A phenylalanine surrounded by glutamates on one helix marks this site on the target, a YchJ-like middle NTF2-like domain-containing protein from the PVC group. A 91-residue minibinder meets that helix and nearby strands with its own first and fourth helices. All structures and binding outcomes here come from computed models of the complex, and none is measured.

Target: MHQKCLCHSNKPYEDCCKPFHLETQYPDPVQLMRSRFSAYALGLVNYIIETTHKEHPDFKKDLDVWKEEIEFFCEATEFVNLKIMEKEIFQTQANVTFIAYLKQDGNSIKLFEKSLFLKENERWLYHSGQVELLK

Starting binder: MSEEEEEERERRLEFIRLLKRLLKALRKEDLDEEEIKEVLKEIYDFLKEYMPDDPEVRYILDKIEDVINGNFNGRNEVYLDIFNFFVKQIY

The two are predicted to dock like this:
Amino acid sequence: MHQKCLCHSNKPYEDCCKPFHLETQYPDPVQLMRSRFSAYALGLVNYIIETTHKEHPDFKKDLDVWKEEIEFFCEATEFVNLKIMEKEIFQTQANVTFIAYLKQDGNSIKLFEKSLFLKENERWLYHSGQVELLK
Amino acid sequence: MSEEEEEERERRLEFIRLLKRLLKALRKEDLDEEEIKEVLKEIYDFLKEYMPDDPEVRYILDKIEDVINGNFNGRNEVYLDIFNFFVKQIY
């Protein structure tokens, strides 16, 4: 299959996010951010949950409700483009700052986020983000 | 699951249901203004009961009132504001 990856890397999906979605490889922080973006676009709800750090509040509260919330977000949103602005990668922590270009029922939204990723047991996980949504 | 945890679960599910109802109503070929205003009123009551002190919620409540009370053309913008608030809650 030669479809371009929905993370907007311009690579085929098979050579970009698919190995991470199948969990045959673990991504670095930038790859993780891209693979989560394409997972939202593909509705891969379990991937979002499994790549979220266990300290995230929703992870400990009610997993089934959290899955439904993510499902609605995926269904209601078009994931149009992604631009990485900055990255700071350390041994066990990383910050990735990006702009996600979203579309919701015909309306353009820019999601600006500075994401924190933590490394646990040789695997990078999404911990939290400072998120701002602009019309 | 404690009583408090069950109440929070039900609250979060209710918010999703309300958003889905509003989106479906807004996507209809023939818009039903009464249906849309009814869902917006339910969202208003929901946000006021559970998150009344959040400044973003206060802003959203004012915009919902504007749409219900005559500025129906603002319906898509207020949906977007509600959806953006929802997105922030799940991050």
């Amino acid at each position: 299959m030669h479809q371009k990856c929905l993370c907007h890397s311009n690579k085929p999906y098979e050579d970009c996010c698919k190995p991470f979605h199948l969990e045959t490889q673990y991504p670095d922080p930038v790859q993780l951010m891209r693979s989560r973006f394409s997972a939202y676009a593909l509705g891969l709800v379990n991937y979002i949950i499994e790549t979220t750090h266990k300290e995230h509040p929703d992870f400990k509260k009610d997993l089934d409700v959290w899955k439904e919330e993510i499902e609605f977000f995926c269904e209601a949103t078009e994931f149009v483009n992604l631009k990485i602005m900055e990255k700071e990668i350390f041994q066990t922590q990383a910050n990735v700052t990006f702009i996600a270009y979203l579309k919701q029922d015909g309306n353009s939204i820019k999601l600006f986020e500075k994401s924190l990723f933590l490394k646990e047991n040789e695997r990078w996980l999404y911990h939290s983000g400072q998120v701002e949504l602009l019309k | 699951m404690s009583e408090e945890e069950e109440e929070e679960r039900e609250r979060r599910l209710e918010f999703i249901r309300l958003l889905k109802r509003l989106l479906k109503a807004l996507r209809k070929e023939d818009l039903d203004e009464e249906e849309i205003k009814e869902v917006l009123k339910e969202i208003y009551d929901f946000l006021k009961e559970y998150m009344p002190d959040d400044p973003e919620v206060r802003y959203i409540l004012d915009k919902i009132e504007d749409v219900i009370n005559g500025n129906f053309n603002g319906r898509n913008e207020v949906y977007l504001d509600i959806f953006n608030f929802f997105v922030k809650q799940i991050y």

The phenylalanine is target Phe72. Mutations always refer to the binder, and each variant is built on and compared with the template, the best design up to that point.

It seems from the prediction that the Tyr91Arg variant binds more strongly than the starting design. At the binder's C-terminus, tyrosine rests against target Glu113 and Val131. Arginine keeps the backbone hydrogen bond to target His56 and adds a salt bridge to Glu113 and hydrogen bonds to Tyr40 and Tyr126. These polar links probably outweigh the like charge of nearby target Arg36. The variant becomes the template.

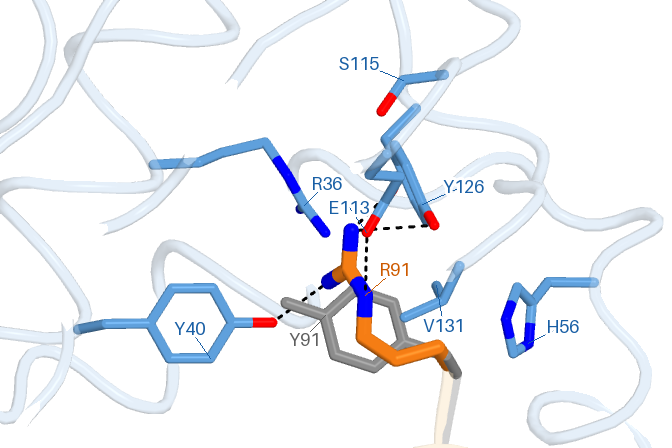
Tyr91Arg, old side chain gray and new orange, with target Arg36, Tyr40, Glu113 and Tyr126 in blue. These views use one predicted model apiece and draw its polar contacts as dashes; the text goes by what most predictions agree on, which may be fewer bonds.

Glu8Pro/Phe83Trp/Asn84Asp renders the binder far less potent in the prediction, and is dropped. In the template, Phe83 on helix 4 nestles among target Phe72, Phe73, Ala76 and Gln104, Asn84 meets Leu133, and Glu8 grazes Lys61. The variant cannot be placed reliably. A proline in helix 1, an oversized ring or a charge beside leucine could each be responsible.

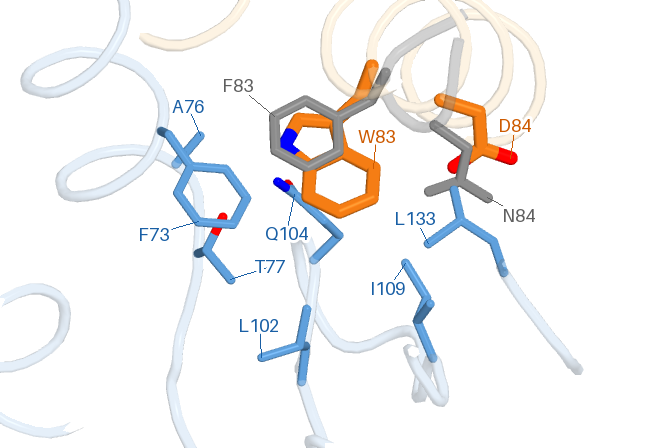
Phe83Trp and Asn84Asp, with target Phe73, Ala76, Gln104 and Leu133.

The Arg12Trp/Phe83Lys variant versus the template: predicted binding is far weaker, so the template stays. Again the model finds no trustworthy arrangement. Tryptophan cannot replace the salt bridges from Arg12 on helix 1 to target Asp58 and Glu69, and lysine would bring a charge to a largely nonpolar patch.

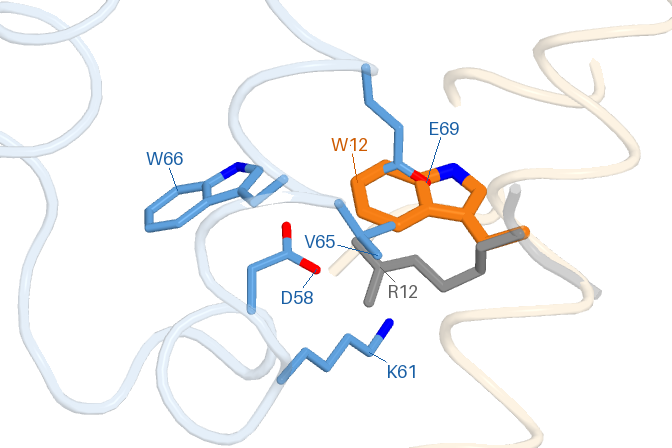
Arg12Trp, laid onto the earlier design's pose, with target Asp58, Val65 and Glu69.

Against the template, Ile16Leu/Leu23Arg likely wins by a wide margin on predicted binding. Both positions lie on helix 1. Leu16 touches target Glu68, Glu69 and Phe72, as isoleucine does. Leu23 only leans on target Asp105, whereas arginine forms a salt bridge with it and lays its long stem against Phe72 and Ala76. That suggests arginine contributes more, though it is not tested alone. Both mutations are kept.

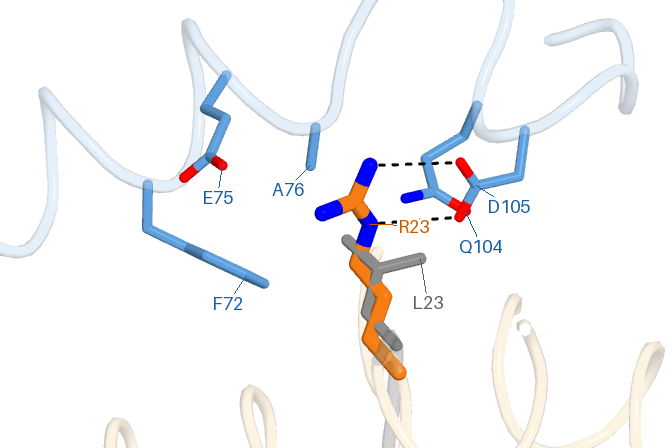
Leu23Arg, with target Phe72, Ala76 and Asp105.

It seems that the Glu8Asp/Gly74Asn variant binds about as strongly as the template in the model. The shorter Asp8 loses the salt bridge to target Lys61, and position 74 on helix 4 has no lasting target contact either way. Binder Tyr79 also lets go of target Gln104 as Leu80 reaches it. Neither mutation is kept.

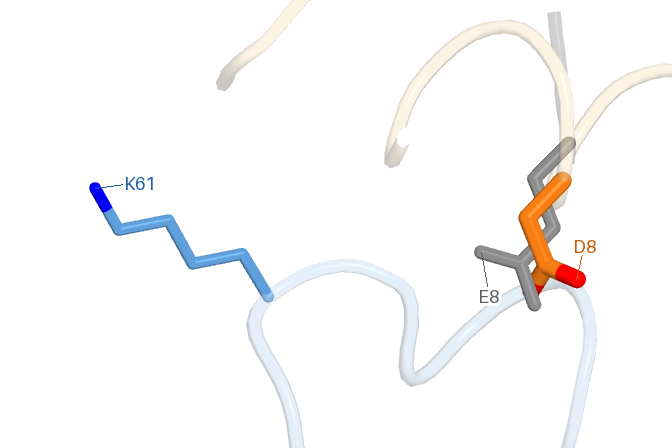
Glu8Asp, with target Lys61.

Asn84Val/Val87Ile renders the binder more potent by prediction. On helix 4, valine at 84 touches target Leu111 as well as Leu133, plausibly suiting these greasy strand residues better than a polar amide does. Ile87 keeps target Phe73 but gives up Leu133, and binder Ile90 gains a backbone hydrogen bond to target Trp66. The pair enters the template.

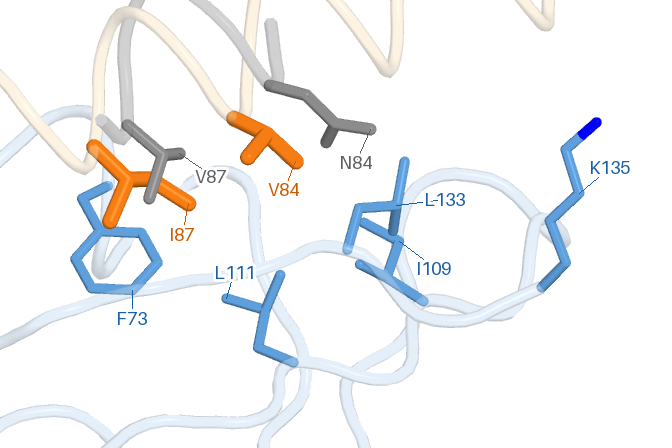
Asn84Val and Val87Ile, with target Phe73, Leu111 and Leu133.

The Glu8Tyr/Arg91Gln variant versus the template: they are predicted to bind about equally. Tyr8 trades the salt bridge with target Lys61 for a hydrogen bond to Asp58. Gln91 loses target Tyr40 and the salt bridge, but still hydrogen-bonds to His56, Glu113 and Tyr126, with no repulsion from Arg36. Hydrogen bonding may therefore matter more here than charge. The template is unchanged.

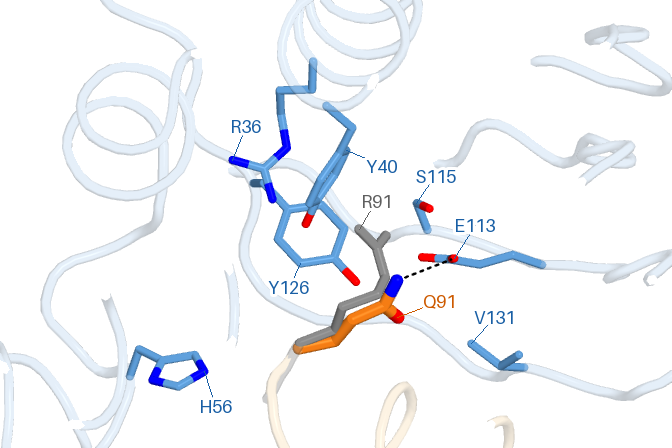
Arg91Gln, with target Arg36, Tyr40, Glu113 and Tyr126.

Against the template, Arg23Ile/Phe83Met likely loses heavily on predicted binding, and is discarded. Ile23 gives up target Ala76 and the Asp105 salt bridge, while Met83 gives up Phe73, Gln104 and Ile109. Each keeps only Phe72, so being hydrophobic is apparently not enough for this pair of positions.

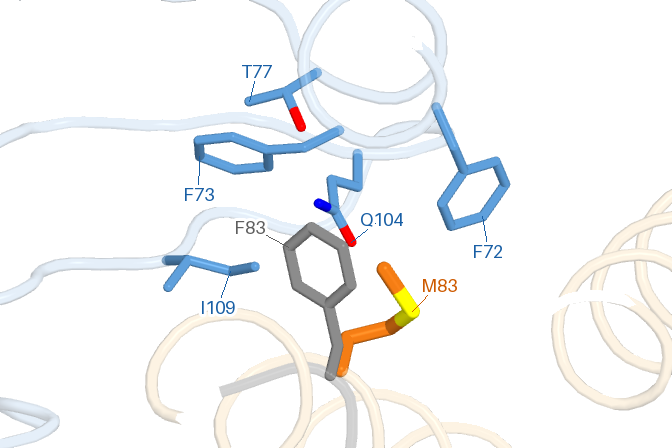
Phe83Met, with target Phe72, Phe73, Gln104 and Ile109.

It seems that the variant with Glu8Asp alone is about as strong a predicted binder as the template. The salt bridge to target Lys61 disappears, which suggests that this link near the start of helix 1 is worth little. Glu8 stays.

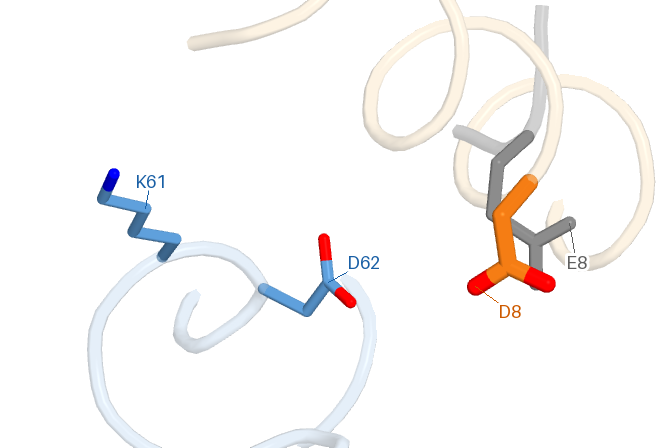
Glu8Asp, with target Lys61 and Asp62.

Arg23His/Phe83Asn renders the binder far less potent in the model, and is set aside. His23 retains target Phe72 and Ala76, with a hydrogen bond to Asp105 replacing the salt bridge. The small, polar Asn83 touches only target Gln104, from which binder Tyr79 shifts to Asp105. Losing the ring's nonpolar contacts is the likelier cause, although the two mutations are not separated.

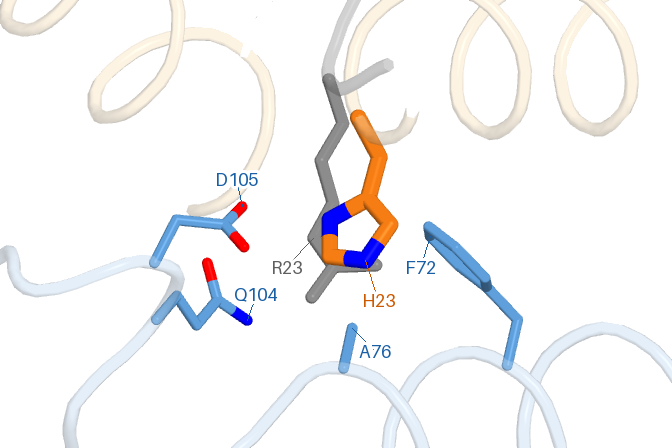
Arg23His, with target Phe72, Ala76 and Asp105.

The Glu8Asp/Tyr79Trp/Leu80Ile variant versus the template: the variant is predicted to bind tighter. Asp8 holds the salt bridge to target Lys61 this time. On helix 4, Trp79 touches and hydrogen-bonds to target Gln104 as tyrosine does, and Ile80 keeps Asn107 and Ile109. Binder Phe83 regains target Ala76, but the contacts otherwise explain little. Since Glu8Asp alone is neutral, the gain probably comes from the other two. All three are carried forward.

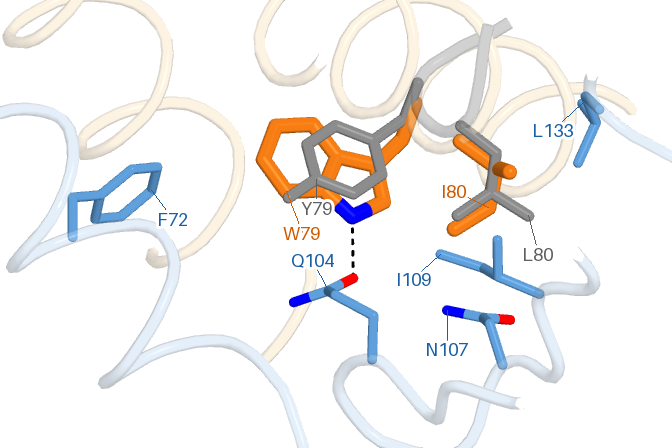
Tyr79Trp and Leu80Ile, with target Gln104, Asn107 and Ile109.

Against the template, Ile87Trp/Gln89Asn likely loses on predicted binding, and is not kept. Trp87 still meets target Phe73 but exchanges Leu111 for Tyr40, and binder Ile90 loses Phe73, perhaps crowded out by the large ring. Position 89, also on helix 4, only brushes target Asp58 with either amide.

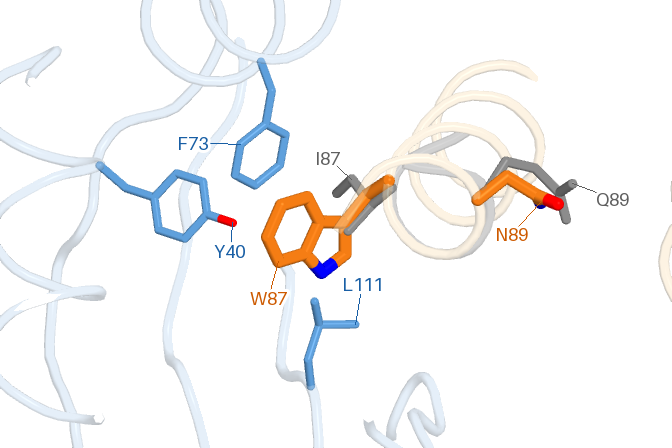
Ile87Trp and Gln89Asn, with target Tyr40, Phe73 and Leu111.

It seems that the Met1Ile/Asp8Leu/Asp81Ser variant matches the template in computed binding. Leu8 loses target Lys61, and the faint contacts of the N-terminal residue with target Asp62 and of position 81 on helix 4 with Leu133 vanish. All three positions appear peripheral, and the template stands.

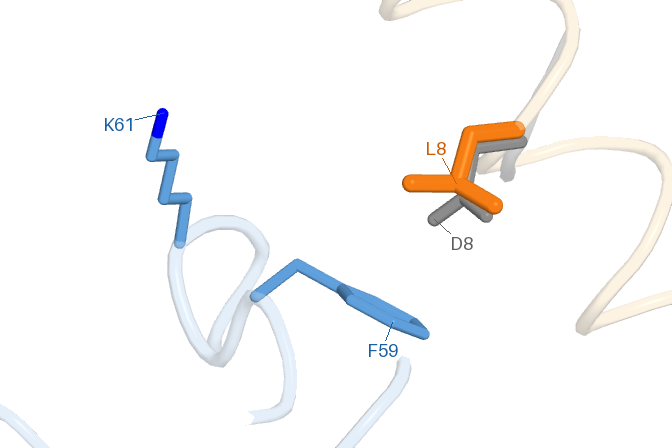
Asp8Leu, with target Phe59 and Lys61.

Phe86Leu/Lys88Ala renders the binder far less potent by prediction, and is dropped. Near the end of helix 4, Leu86 keeps target Phe72 but no longer reaches Glu69. Alanine cannot reproduce the way Lys88 lies along target Val131 and hydrogen-bonds to its backbone. Binder Arg91 also loses its bond to target Tyr40, so the two shorter side chains may loosen this whole end.

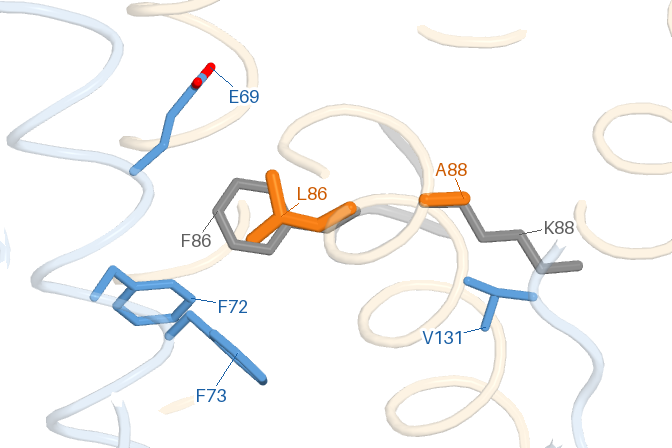
Phe86Leu and Lys88Ala, with target Glu69, Phe72 and Val131.

The Arg9Leu/Val39Ile variant versus the template: expected binding is about the same. Leu9 on helix 1 keeps target Val65 but loses the salt bridge to Asp62, which thus looks dispensable. Position 39 on helix 2 has no stable target contact before or after. Neither mutation is adopted.

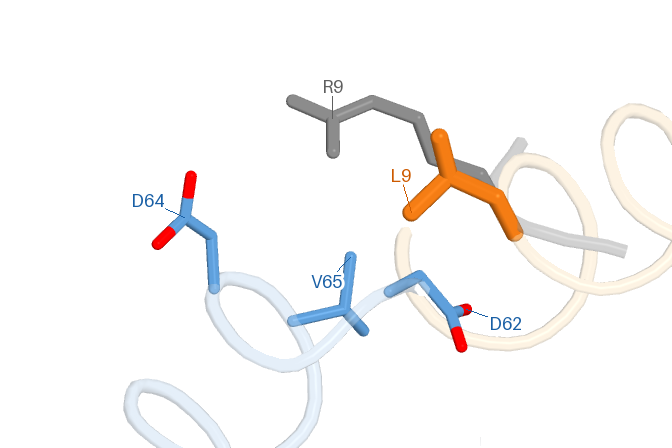
Arg9Leu, with target Asp62 and Val65.

Against the template, Gln89Val likely ties on predicted binding. Both side chains merely skim target Asp58, so polarity here probably matters little. Gln89 stays.

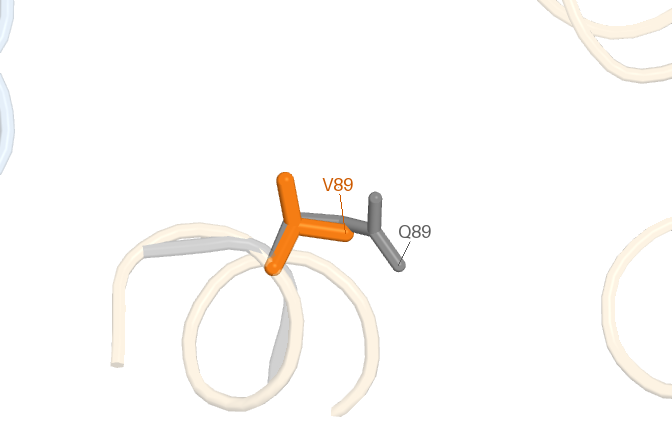
Gln89Val, with no target residue close enough to be drawn.

It seems that the Arg9His/Leu16Arg variant binds less strongly than the template in the prediction. His9 still touches target Asp62 and Val65, with a hydrogen bond replacing its salt bridge. Arg16 keeps leucine's partners and adds a salt bridge to target Glu68, yet binder Arg23 loses target Phe72 and binder Phe83 loses Ile109. Since position 9 tolerates leucine, Arg16 is the likelier cause, perhaps by disturbing the fit around Phe72. The variant is not kept.

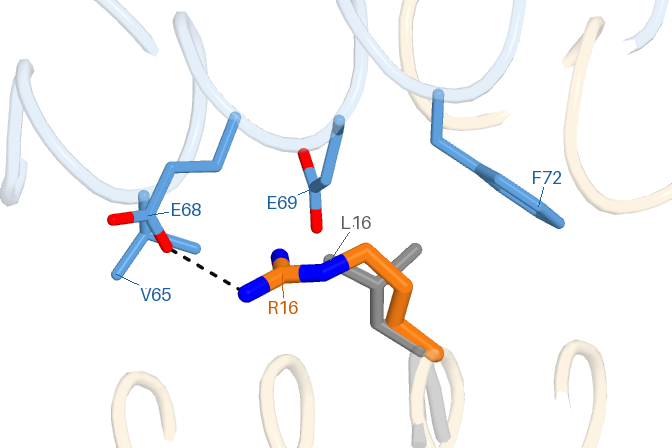
Leu16Arg, with target Glu68, Glu69 and Phe72.

The best design overall carries Glu8Asp/Ile16Leu/Leu23Arg/Tyr79Trp/Leu80Ile/Asn84Val/Val87Ile/Tyr91Arg. It is predicted to bind far more strongly than the starting design, and its interface is modelled with confidence.

Final binder: MSEEEEEDRERRLEFLRLLKRLRKALRKEDLDEEEIKEVLKEIYDFLKEYMPDDPEVRYILDKIEDVINGNFNGRNEVWIDIFVFFIKQIR

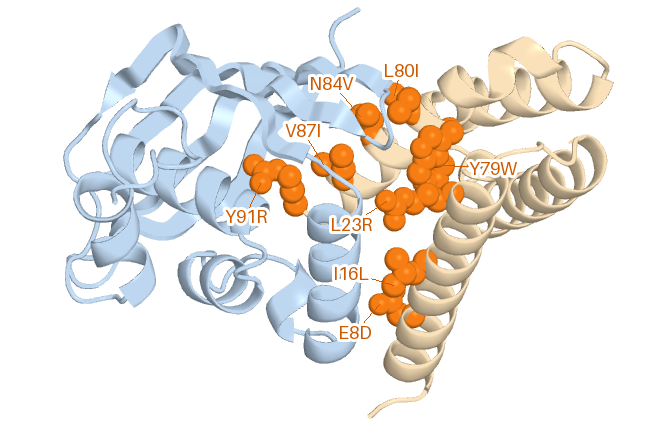
The final complex, target pale blue and binder pale orange, with side chains that differ from the start as orange spheres.

The predictions favor a nonpolar core around target Phe72 and Phe73, supplied by binder Leu16, Phe83, Phe86 and Ile90. Every variant that replaces Phe83 fares far worse, though each carries other mutations too. Toward the target's strands, they favor branched aliphatic residues at binder positions 80, 84 and 87, facing Ile109, Leu111 and Leu133, and tryptophan at 79 against Gln104.

Around that core, the models favor long polar side chains: binder Arg12 at target Asp58 and Glu69, Arg23 at Glu75 and Asp105, Lys88 at the Val131 backbone, and arginine or perhaps glutamine at 91 for Glu113 and Tyr126. Binder positions 1, 9, 39, 74, 81 and 89 tolerate the changes tried in the tying variants, and position 8 accepts several residue types. Judging from combined mutations, the predictions argue against charge at 16 or 83, extra bulk at 87, and shortening 86 and 88 together.